The starting design is a 78-residue helical minibinder set against peptide deformylase from Bacteroidia. Nothing here was measured: every structure and every outcome comes from computation.

Target sequence: MKMPIVIYGSSILRKKTFELDAGDDFVQMAENMKETLKNADGIGLAGPQVDLQKSLFVVDTTPLEGGGIEPIEKVFLNPVILNHDDNTTWYSEGCLSIPGIFEEVNRPEKIEVRYRDLNFDWKGETLTGLEARIFQHEYDHLQGILFVDRLNALRRKLIRGKLKQITKHK

Starting binder: QEIQVFSDSEVAVLAAQFRPAIDALWELSKEKGPKLKVEFTDAEVDNAAKGLSGDERKRFHALVAYLVSGLEPAEDLQ

Co-folded model of the target and the binder:
Amino acid sequence: MKMPIVIYGSSILRKKTFELDAGDDFVQMAENMKETLKNADGIGLAGPQVDLQKSLFVVDTTPLEGGGIEPIEKVFLNPVILNHDDNTTWYSEGCLSIPGIFEEVNRPEKIEVRYRDLNFDWKGETLTGLEARIFQHEYDHLQGILFVDRLNALRRKLIRGKLKQITKHK
Amino acid sequence: QEIQVFSDSEVAVLAAQFRPAIDALWELSKEKGPKLKVEFTDAEVDNAAKGLSGDERKRFHALVAYLVSGLEPAEDLQ
Repeated sequence: MKMPIVIYGSSILRKKTFELDAGDDFVQMAENMKETLKNADGIGLAGPQVDLQKSLFVVDTTPLEGGGIEPIEKVFLNPVILNHDDNTTWYSEGCLSIPGIFEEVNRPEKIEVRYRDLNFDWKGETLTGLEARIFQHEYDHLQGILFVDRLNALRRKLIRGKLKQITKHK
Repeated sequence: QEIQVFSDSEVAVLAAQFRPAIDALWELSKEKGPKLKVEFTDAEVDNAAKGLSGDERKRFHALVAYLVSGLEPAEDLQ
């Protein structure tokens, strides 16, 4: 089922999420979120963005296929970033909840993570490149952090007017 | 030293007016590192402002001082 996407200004985007437990219908949550993401032609979507205060997000890089990039379609339940290396990169990020704004954000290039898969079994991985970038962006949503929070003072003041206009949307 | 405070509407107008100079400072801030706080010397701001008139340079310097400050925006007039 396709779900409405929550827009910047809504309080749920600023809340920390609750962990899933084995009794949660996380398979249905993930299916609904994957459909929502595909219809929005986005590459990542976190629970708060569909009004779910739960610790999960989905990744689908199919819209970026071509140019030698292997598609990534994954679901991350109760994700945790355990560590990161010192190397960072700048990458232009956007957010389905903050339409029309794209800004370069600096983040670690490599991260070590843990998450539960759809069998609710723990997995550990080292992520790099685009997958690491998307993971960190979506992980922030679970902490009530938006990518615009990571901009320096110069950029934040430059976009503040645009952000106020977005909050006037129902 | 006084820092002029701008409203968000004024920032939007001035940022559009000074877009190439703003972009130059953005690229420079990336070279300085990923810090949330950013500082520029007068020489760096002047270099970004090359091509602006004397009055435009003064306004650009005032805008940059505000943008990197911790000051809150002025209110827009109703």

The binder sits on a positively charged target helix and the surface beside it. Its Val11, Ile22 and Leu67 gather around the target's Leu158, while Trp26 lies against the target's Trp90 and Arg155. Binder Asp8 forms salt bridges with target Arg160 and Lys164, and binder Lys30 pairs with target Glu104. The backbones of binder Tyr66, Ser69 and Leu71 hydrogen-bond to the target's Lys157.

Each mutant is built on the incumbent, the best design so far, and compared with it. Swaps always refer to the binder.

## A15Y/D55E

Ala15, in the first helix, only grazes the target's Leu158, and Asp55, in the third, has no lasting contact. Introduce A15Y/D55E and predicted binding improves, so this mutant becomes the incumbent.

Tyr15 rests against Leu158 and hydrogen-bonds to the target's Arg155, while Glu55 stays off the interface. Binder Asp76 also picks up salt bridges to target Arg160 and Lys164. Tyrosine is the likelier contributor, with a ring to cover the leucine and a hydroxyl for polar partners.

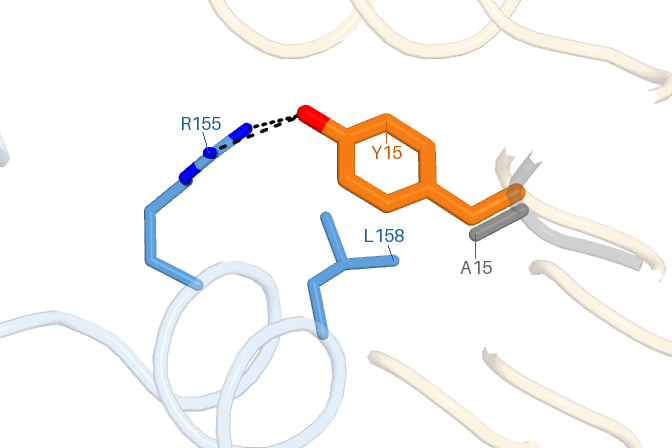
A15Y beside the target's Arg155 and Leu158, with the old side chain gray, the new one orange and target residues blue. Each close-up shows one of several predicted models, with close polar atoms joined by dashes; the description keeps to bonds found in a majority of the models.

## V68T/G70P

Val68, in the third helix, brushes the target's Ala153, and Gly70, in the following loop, brushes Lys157. With V68T/G70P, the binder is predicted to hold about as firmly, and the incumbent stays.

Pro70 gains a backbone hydrogen bond to Lys157 as binder Leu71 loses its own. The loop seems to trade one contact for another.

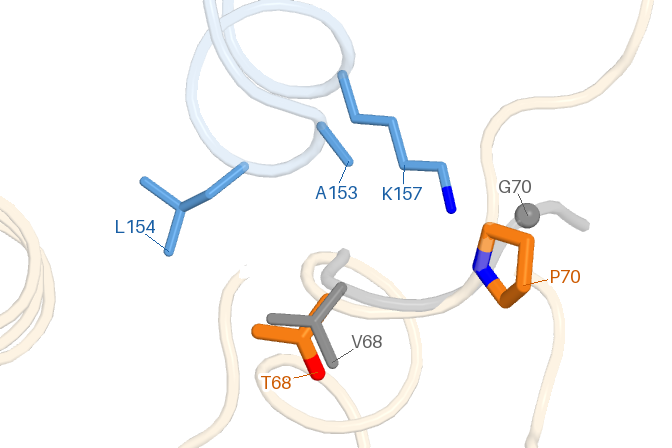
V68T and G70P near the target's Ala153, Leu154 and Lys157.

## V13A/P34S/G51H/L71A

Val13 and Gly51 have no steady target contact. Pro34 leans on the target's Asn106, and Leu71 bonds to Lys157 through its backbone. The model marks this as probably a worse binder, and it is set aside.

Ser34 and Ala71 keep those same contacts, so the interface offers no clear explanation.

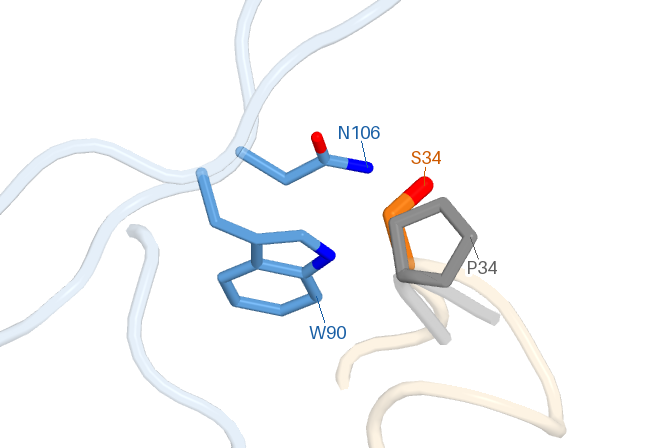
P34S with the target's Trp90 and Asn106.

## V11S/L36G/Y66M/S69D

Val11 touches the target's Leu158. Leu36 touches Arg150 and bonds backbone to backbone with Ala153, while Tyr66 and Ser69 both engage Lys157. The computed verdict is strongly detrimental.

The model cannot place this mutant reliably. Several contact points change at once, so no single swap can take the blame.

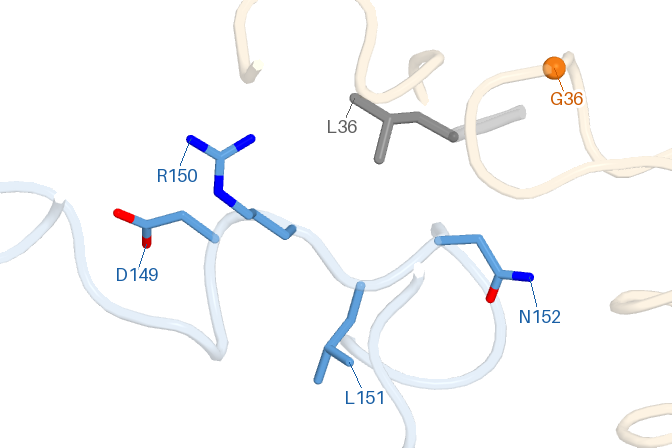
L36G laid onto the earlier design's pose, near the target's Asp149, Arg150, Leu151 and Asn152.

## P34M/L67W

Pro34 meets the target's Asn106, and Leu67 nestles among Leu154, Lys157 and Leu158. Introduce P34M/L67W and predicted binding falls steeply.

No dependable binding arrangement emerges. Tryptophan may be too bulky for the space leucine fills, though losing proline could also loosen its loop.

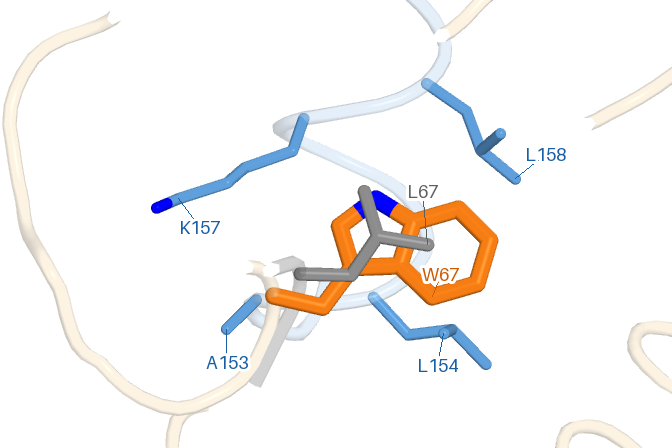
L67W among the target's Ala153, Leu154, Lys157 and Leu158.

## S29R/S69P/L71Y/D76K

Ser29 skims the target's Asn152, Ser69 and Leu71 hydrogen-bond to Lys157, and Asp76 pairs with Arg160 and Lys164. With these swaps, the modelled hold is far weaker.

The binder's placement becomes uncertain. Lys76 puts a positive charge where a negative one met basic partners, and Pro69 removes a hydroxyl and constrains the backbone. Either could matter.

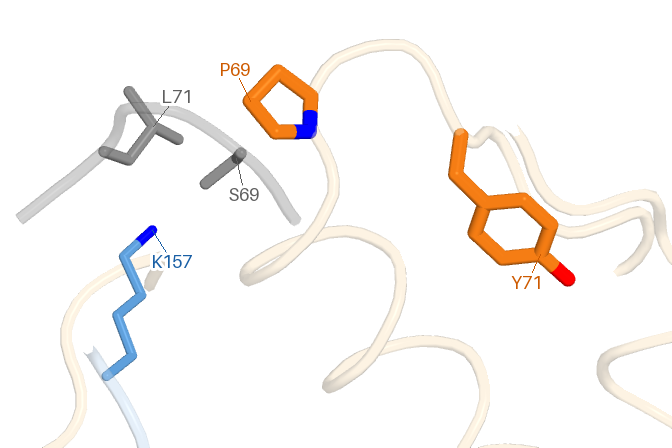
S69P and L71Y laid onto the earlier design's pose, beside the target's Lys157.

## L36I/L67F

Leu36 contacts the target's Arg150 and Ala153, and Leu67 sits against Leu154, Lys157 and Leu158. The prediction reads as a much worse binder.

Both swaps preserve hydrophobicity, yet the model finds no convincing fit. A large ring at 67 again accompanies a steep drop, suggesting that shape matters there, although Ile36 may contribute.

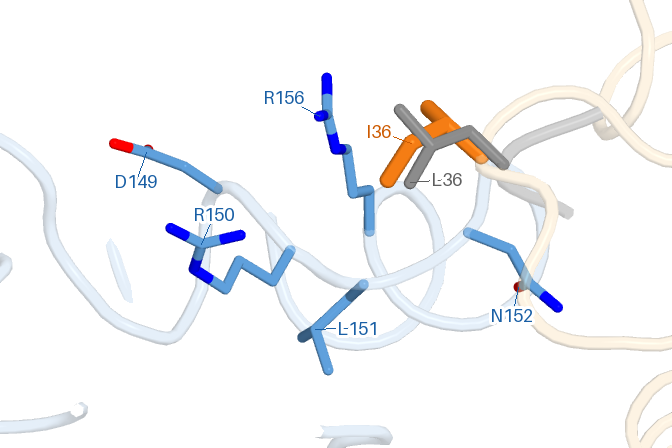
L36I near the target's Asp149, Arg150, Leu151, Asn152 and Arg156.

## G33M/P73Q

These loop residues make only glancing contacts, Gly33 with the target's Trp90 and Pro73 with Arg160. The computed effect is heavily detrimental.

Neither new side chain settles on the target. Binder Leu36 loses Arg150, while Val38 gains Asn152 and Glu72 gains Arg160, which hardly explains the size of the drop. Glycine permits unusual backbone angles and proline restricts them, so loop shape may be involved.

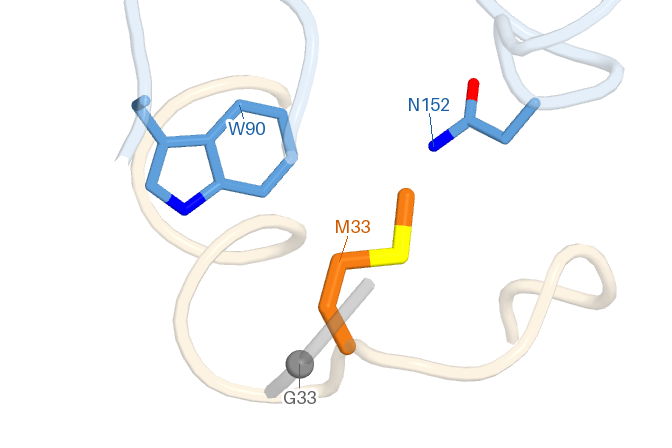
G33M near the target's Trp90 and Asn152.

## R19K/S29A/N47E/A74E

Ser29 lightly touches the target's Asn152, while Arg19, Asn47 and Ala74 have no lasting contact. Introduce these swaps and predicted binding improves, giving a new incumbent.

None of the new residues holds onto the target, but binder Trp26 now hydrogen-bonds to target Glu104, and binder Tyr66 to Arg160. The benefit looks indirect. Alanine favors helices, and extra negative charge may suit this basic surface.

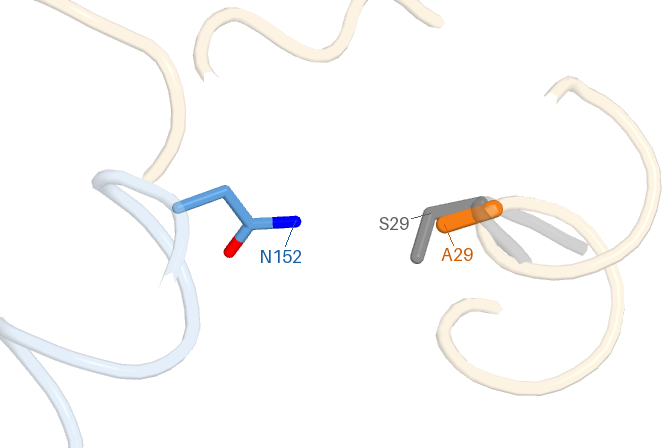
S29A beside the target's Asn152.

## W26Y/L36M/Y66E/S69D

Trp26 lies against the target's Trp90, Asn152 and Arg155 and bonds to Glu104. Leu36 now only skims Asn152 and Ala153. Tyr66 engages Lys157 and Arg160, and Ser69 bonds to Lys157. With these swaps, the binder is predicted to hold far less firmly.

No reliable placement is found. Acids near Lys157 sound attractive, but perhaps cannot make up for shrinking one aromatic side chain and removing another.

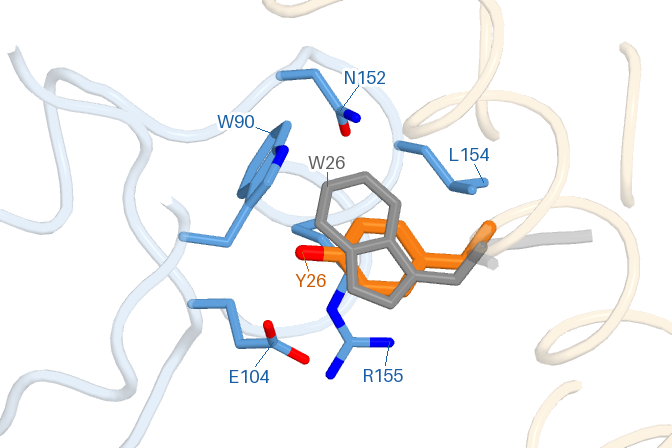
W26Y with the target's Trp90, Glu104, Asn152, Leu154 and Arg155.

## K35N/L36S/V68L/L71D

Lys35 and Leu36 brush the target's Asn152, with Leu36 also near Ala153. Val68 grazes Leu154, and Leu71 bonds to Lys157. The model calls this probably neutral, and the incumbent remains.

Leu68 settles against Ala153 and Leu154, while Asn35 and Ser36 drift off the target and Asp71 loses the backbone bond. Added hydrophobic contact may offset those losses.

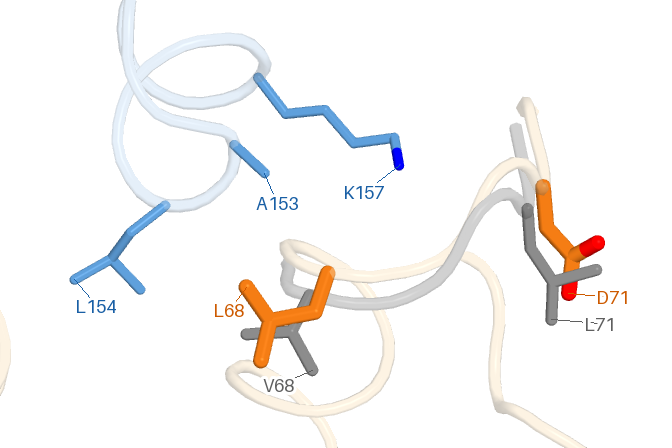
V68L and L71D near the target's Ala153, Leu154 and Lys157.

## E31Q/K37N

Neither Glu31, in the first helix, nor Lys37, in the loop after it, touches the target steadily. The computed verdict is detrimental.

The only new contact is a faint one between Asn37 and the target's Ala153, which leaves the decline unexplained.

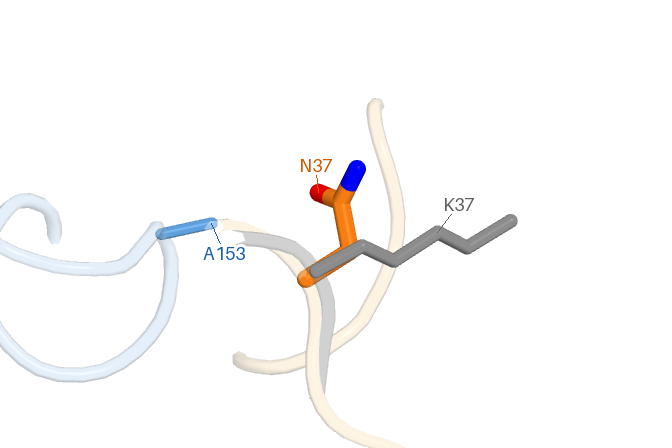
K37N beside the target's Ala153.

## K35E/A62N

Lys35 grazes the target's Asn152, and Ala62, in the third helix, has no steady contact. Introduce K35E/A62N and predicted binding declines.

The contacts are essentially unchanged. Asparagine is a poorer helix former than alanine, so the cost could lie partly within the binder.

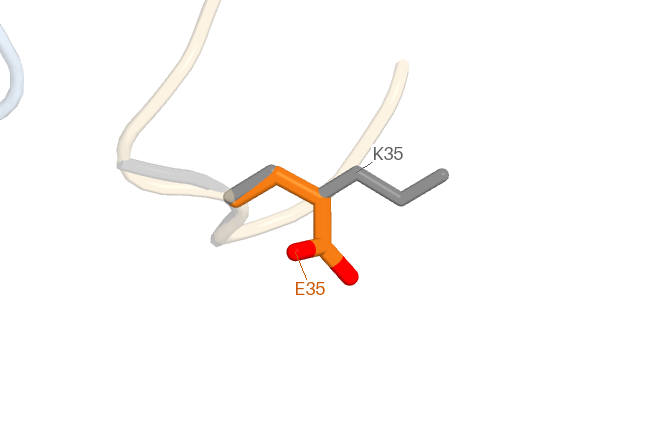
K35E, with no target residue close enough to be drawn.

## K35E/L71V

Lys35 sits at the edge of the target's Asn152, and Leu71's backbone bonds to Lys157. With K35E/L71V, the modelled hold is weaker.

Both contacts survive, so they don't reveal the cause. Glu35 has now appeared in two weaker mutants, a hint that negative charge is not useful everywhere.

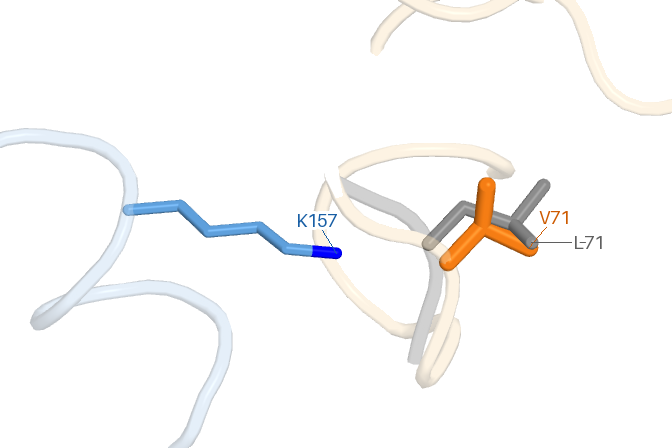
L71V beside the target's Lys157.

## K37N/L71V

Lys37 has no lasting target contact, and Leu71 again supplies its backbone bond to the target's Lys157. This is predicted to be a worse binder.

Val71 keeps the bond and Asn37 adds nothing steady. Each swap has appeared in another weaker mutant, but neither has been tested alone.

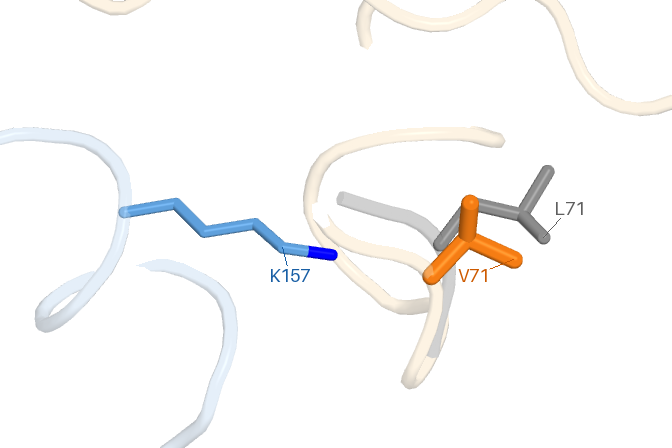
L71V and the target's Lys157 in this mutant.

## L36E/G70D

Leu36 skims the target's Asn152 and Ala153, and Gly70 skims Lys157. The computed verdict is beneficial, and the mutant takes over as incumbent.

Glu36 forms a salt bridge with the target's Arg156 and restores the backbone bond to Ala153. Around it, binder Pro34 reaches Trp90, Lys35 bonds to Asn152 through its backbone, and Val38 meets Leu154. Asp70 still only grazes Lys157, so the likelier explanation is that glutamate pins its loop to the target.

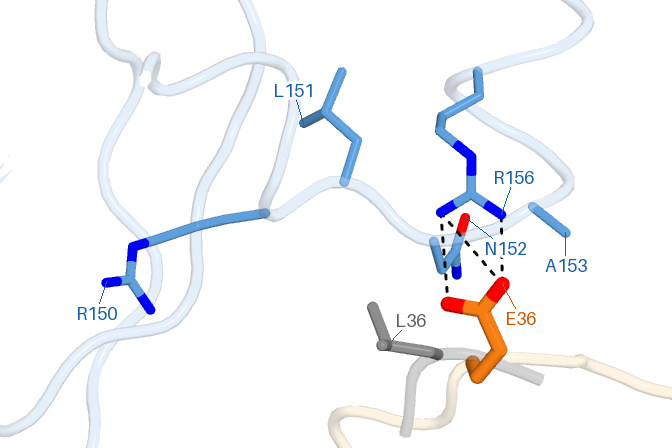
L36E with the target's Arg150, Leu151, Asn152, Ala153 and Arg156.

## Y15V/K35A

Tyr15 covers the target's Leu158 and bonds to Arg155, while Lys35's backbone bonds to Asn152. Introduce Y15V/K35A and predicted binding drops sharply.

Val15 still touches Leu158, but both hydrogen bonds disappear. Binder Val11 also loses Leu158, and Val38 loses Leu154. This fits the idea that position 15 needs tyrosine's reach and hydroxyl, though Ala35 may share the blame.

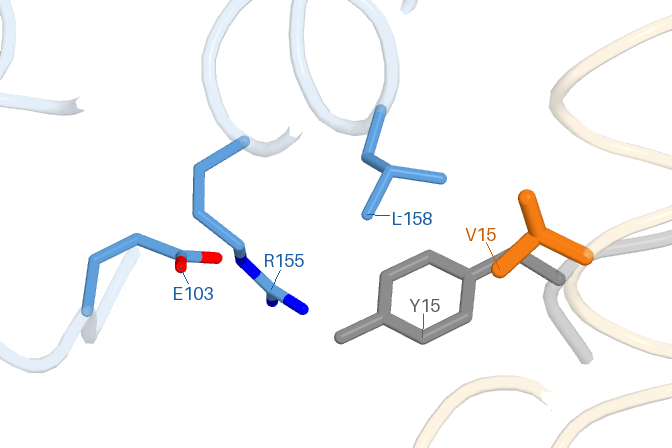
Y15V near the target's Glu103, Arg155 and Leu158.

## K35S/L67H

Lys35 bonds to the target's Asn152, and Leu67 lies among Leu154, Lys157 and Leu158. With K35S/L67H, the binder is predicted to hold much less firmly.

His67 keeps the same neighbors, but Ser35 loses the bond, and binder Tyr15 and Trp26 lose theirs to Arg155 and Glu104. A rigid, polar ring probably fits this hydrophobic spot poorly and may shift the whole binder.

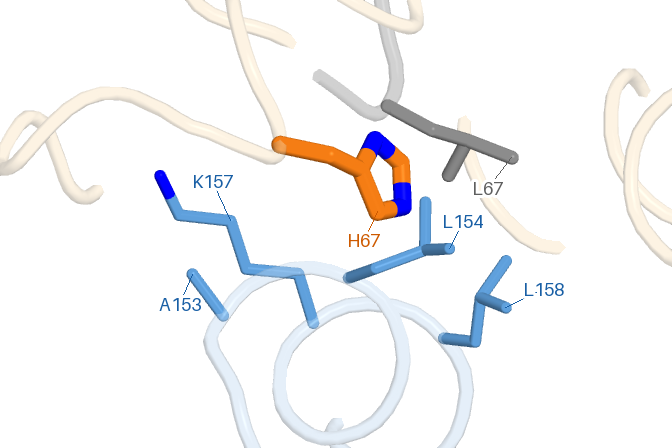
L67H among the target's Ala153, Leu154, Lys157 and Leu158.

## What this target wants

The best design combines A15Y/D55E, R19K/S29A/N47E/A74E and L36E/G70D. Its predicted binding is far better than the starting design's, and its interface is modelled with confidence.

Final binder: QEIQVFSDSEVAVLYAQFKPAIDALWELAKEKGPKEKVEFTDAEVDEAAKGLSGEERKRFHALVAYLVSDLEPEEDLQ

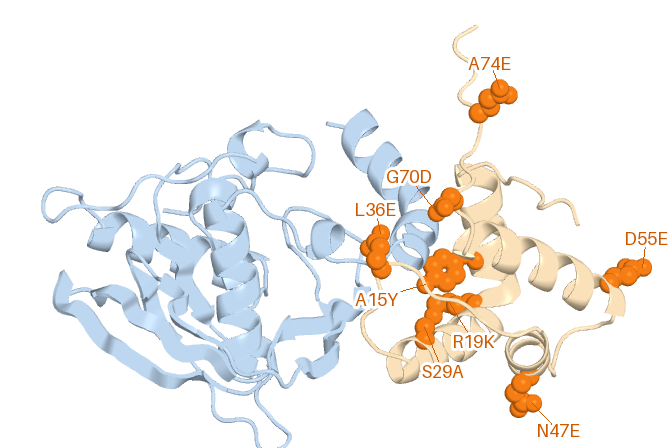
The final complex, with the target pale blue, the binder pale orange and side chains that differ from the start as orange spheres.

The predictions favor hydrophobic cover for the target's Leu154 and Leu158, supplied by binder Val11, Tyr15, Ile22, Val38, Phe40 and Leu67. Aromatics that also hydrogen-bond suit the surrounding positions: Tyr15 reaches target Arg155, Trp26 reaches Glu104, and Tyr66 reaches Arg160.

They also favor charges with a definite partner. Binder Glu36 meets target Arg156, Asp8 meets Arg160 and Lys164, Glu72 meets Arg160, and Lys30 meets Glu104. Backbone bonds complete the fit, from binder positions 35 and 36 to target Asn152 and Ala153, and from 66, 69 and 71 to Lys157.

The predictions argue against rings at 67, a small side chain at 15, replacing Ser69, and changing Gly33 and Pro73 together. Adding acids indiscriminately also looks unhelpful, given the mutants with Glu35 or Glu66. Every swap came with others, so these preferences are inferences, best supported where a pattern repeats, as it does for keeping leucine at 67.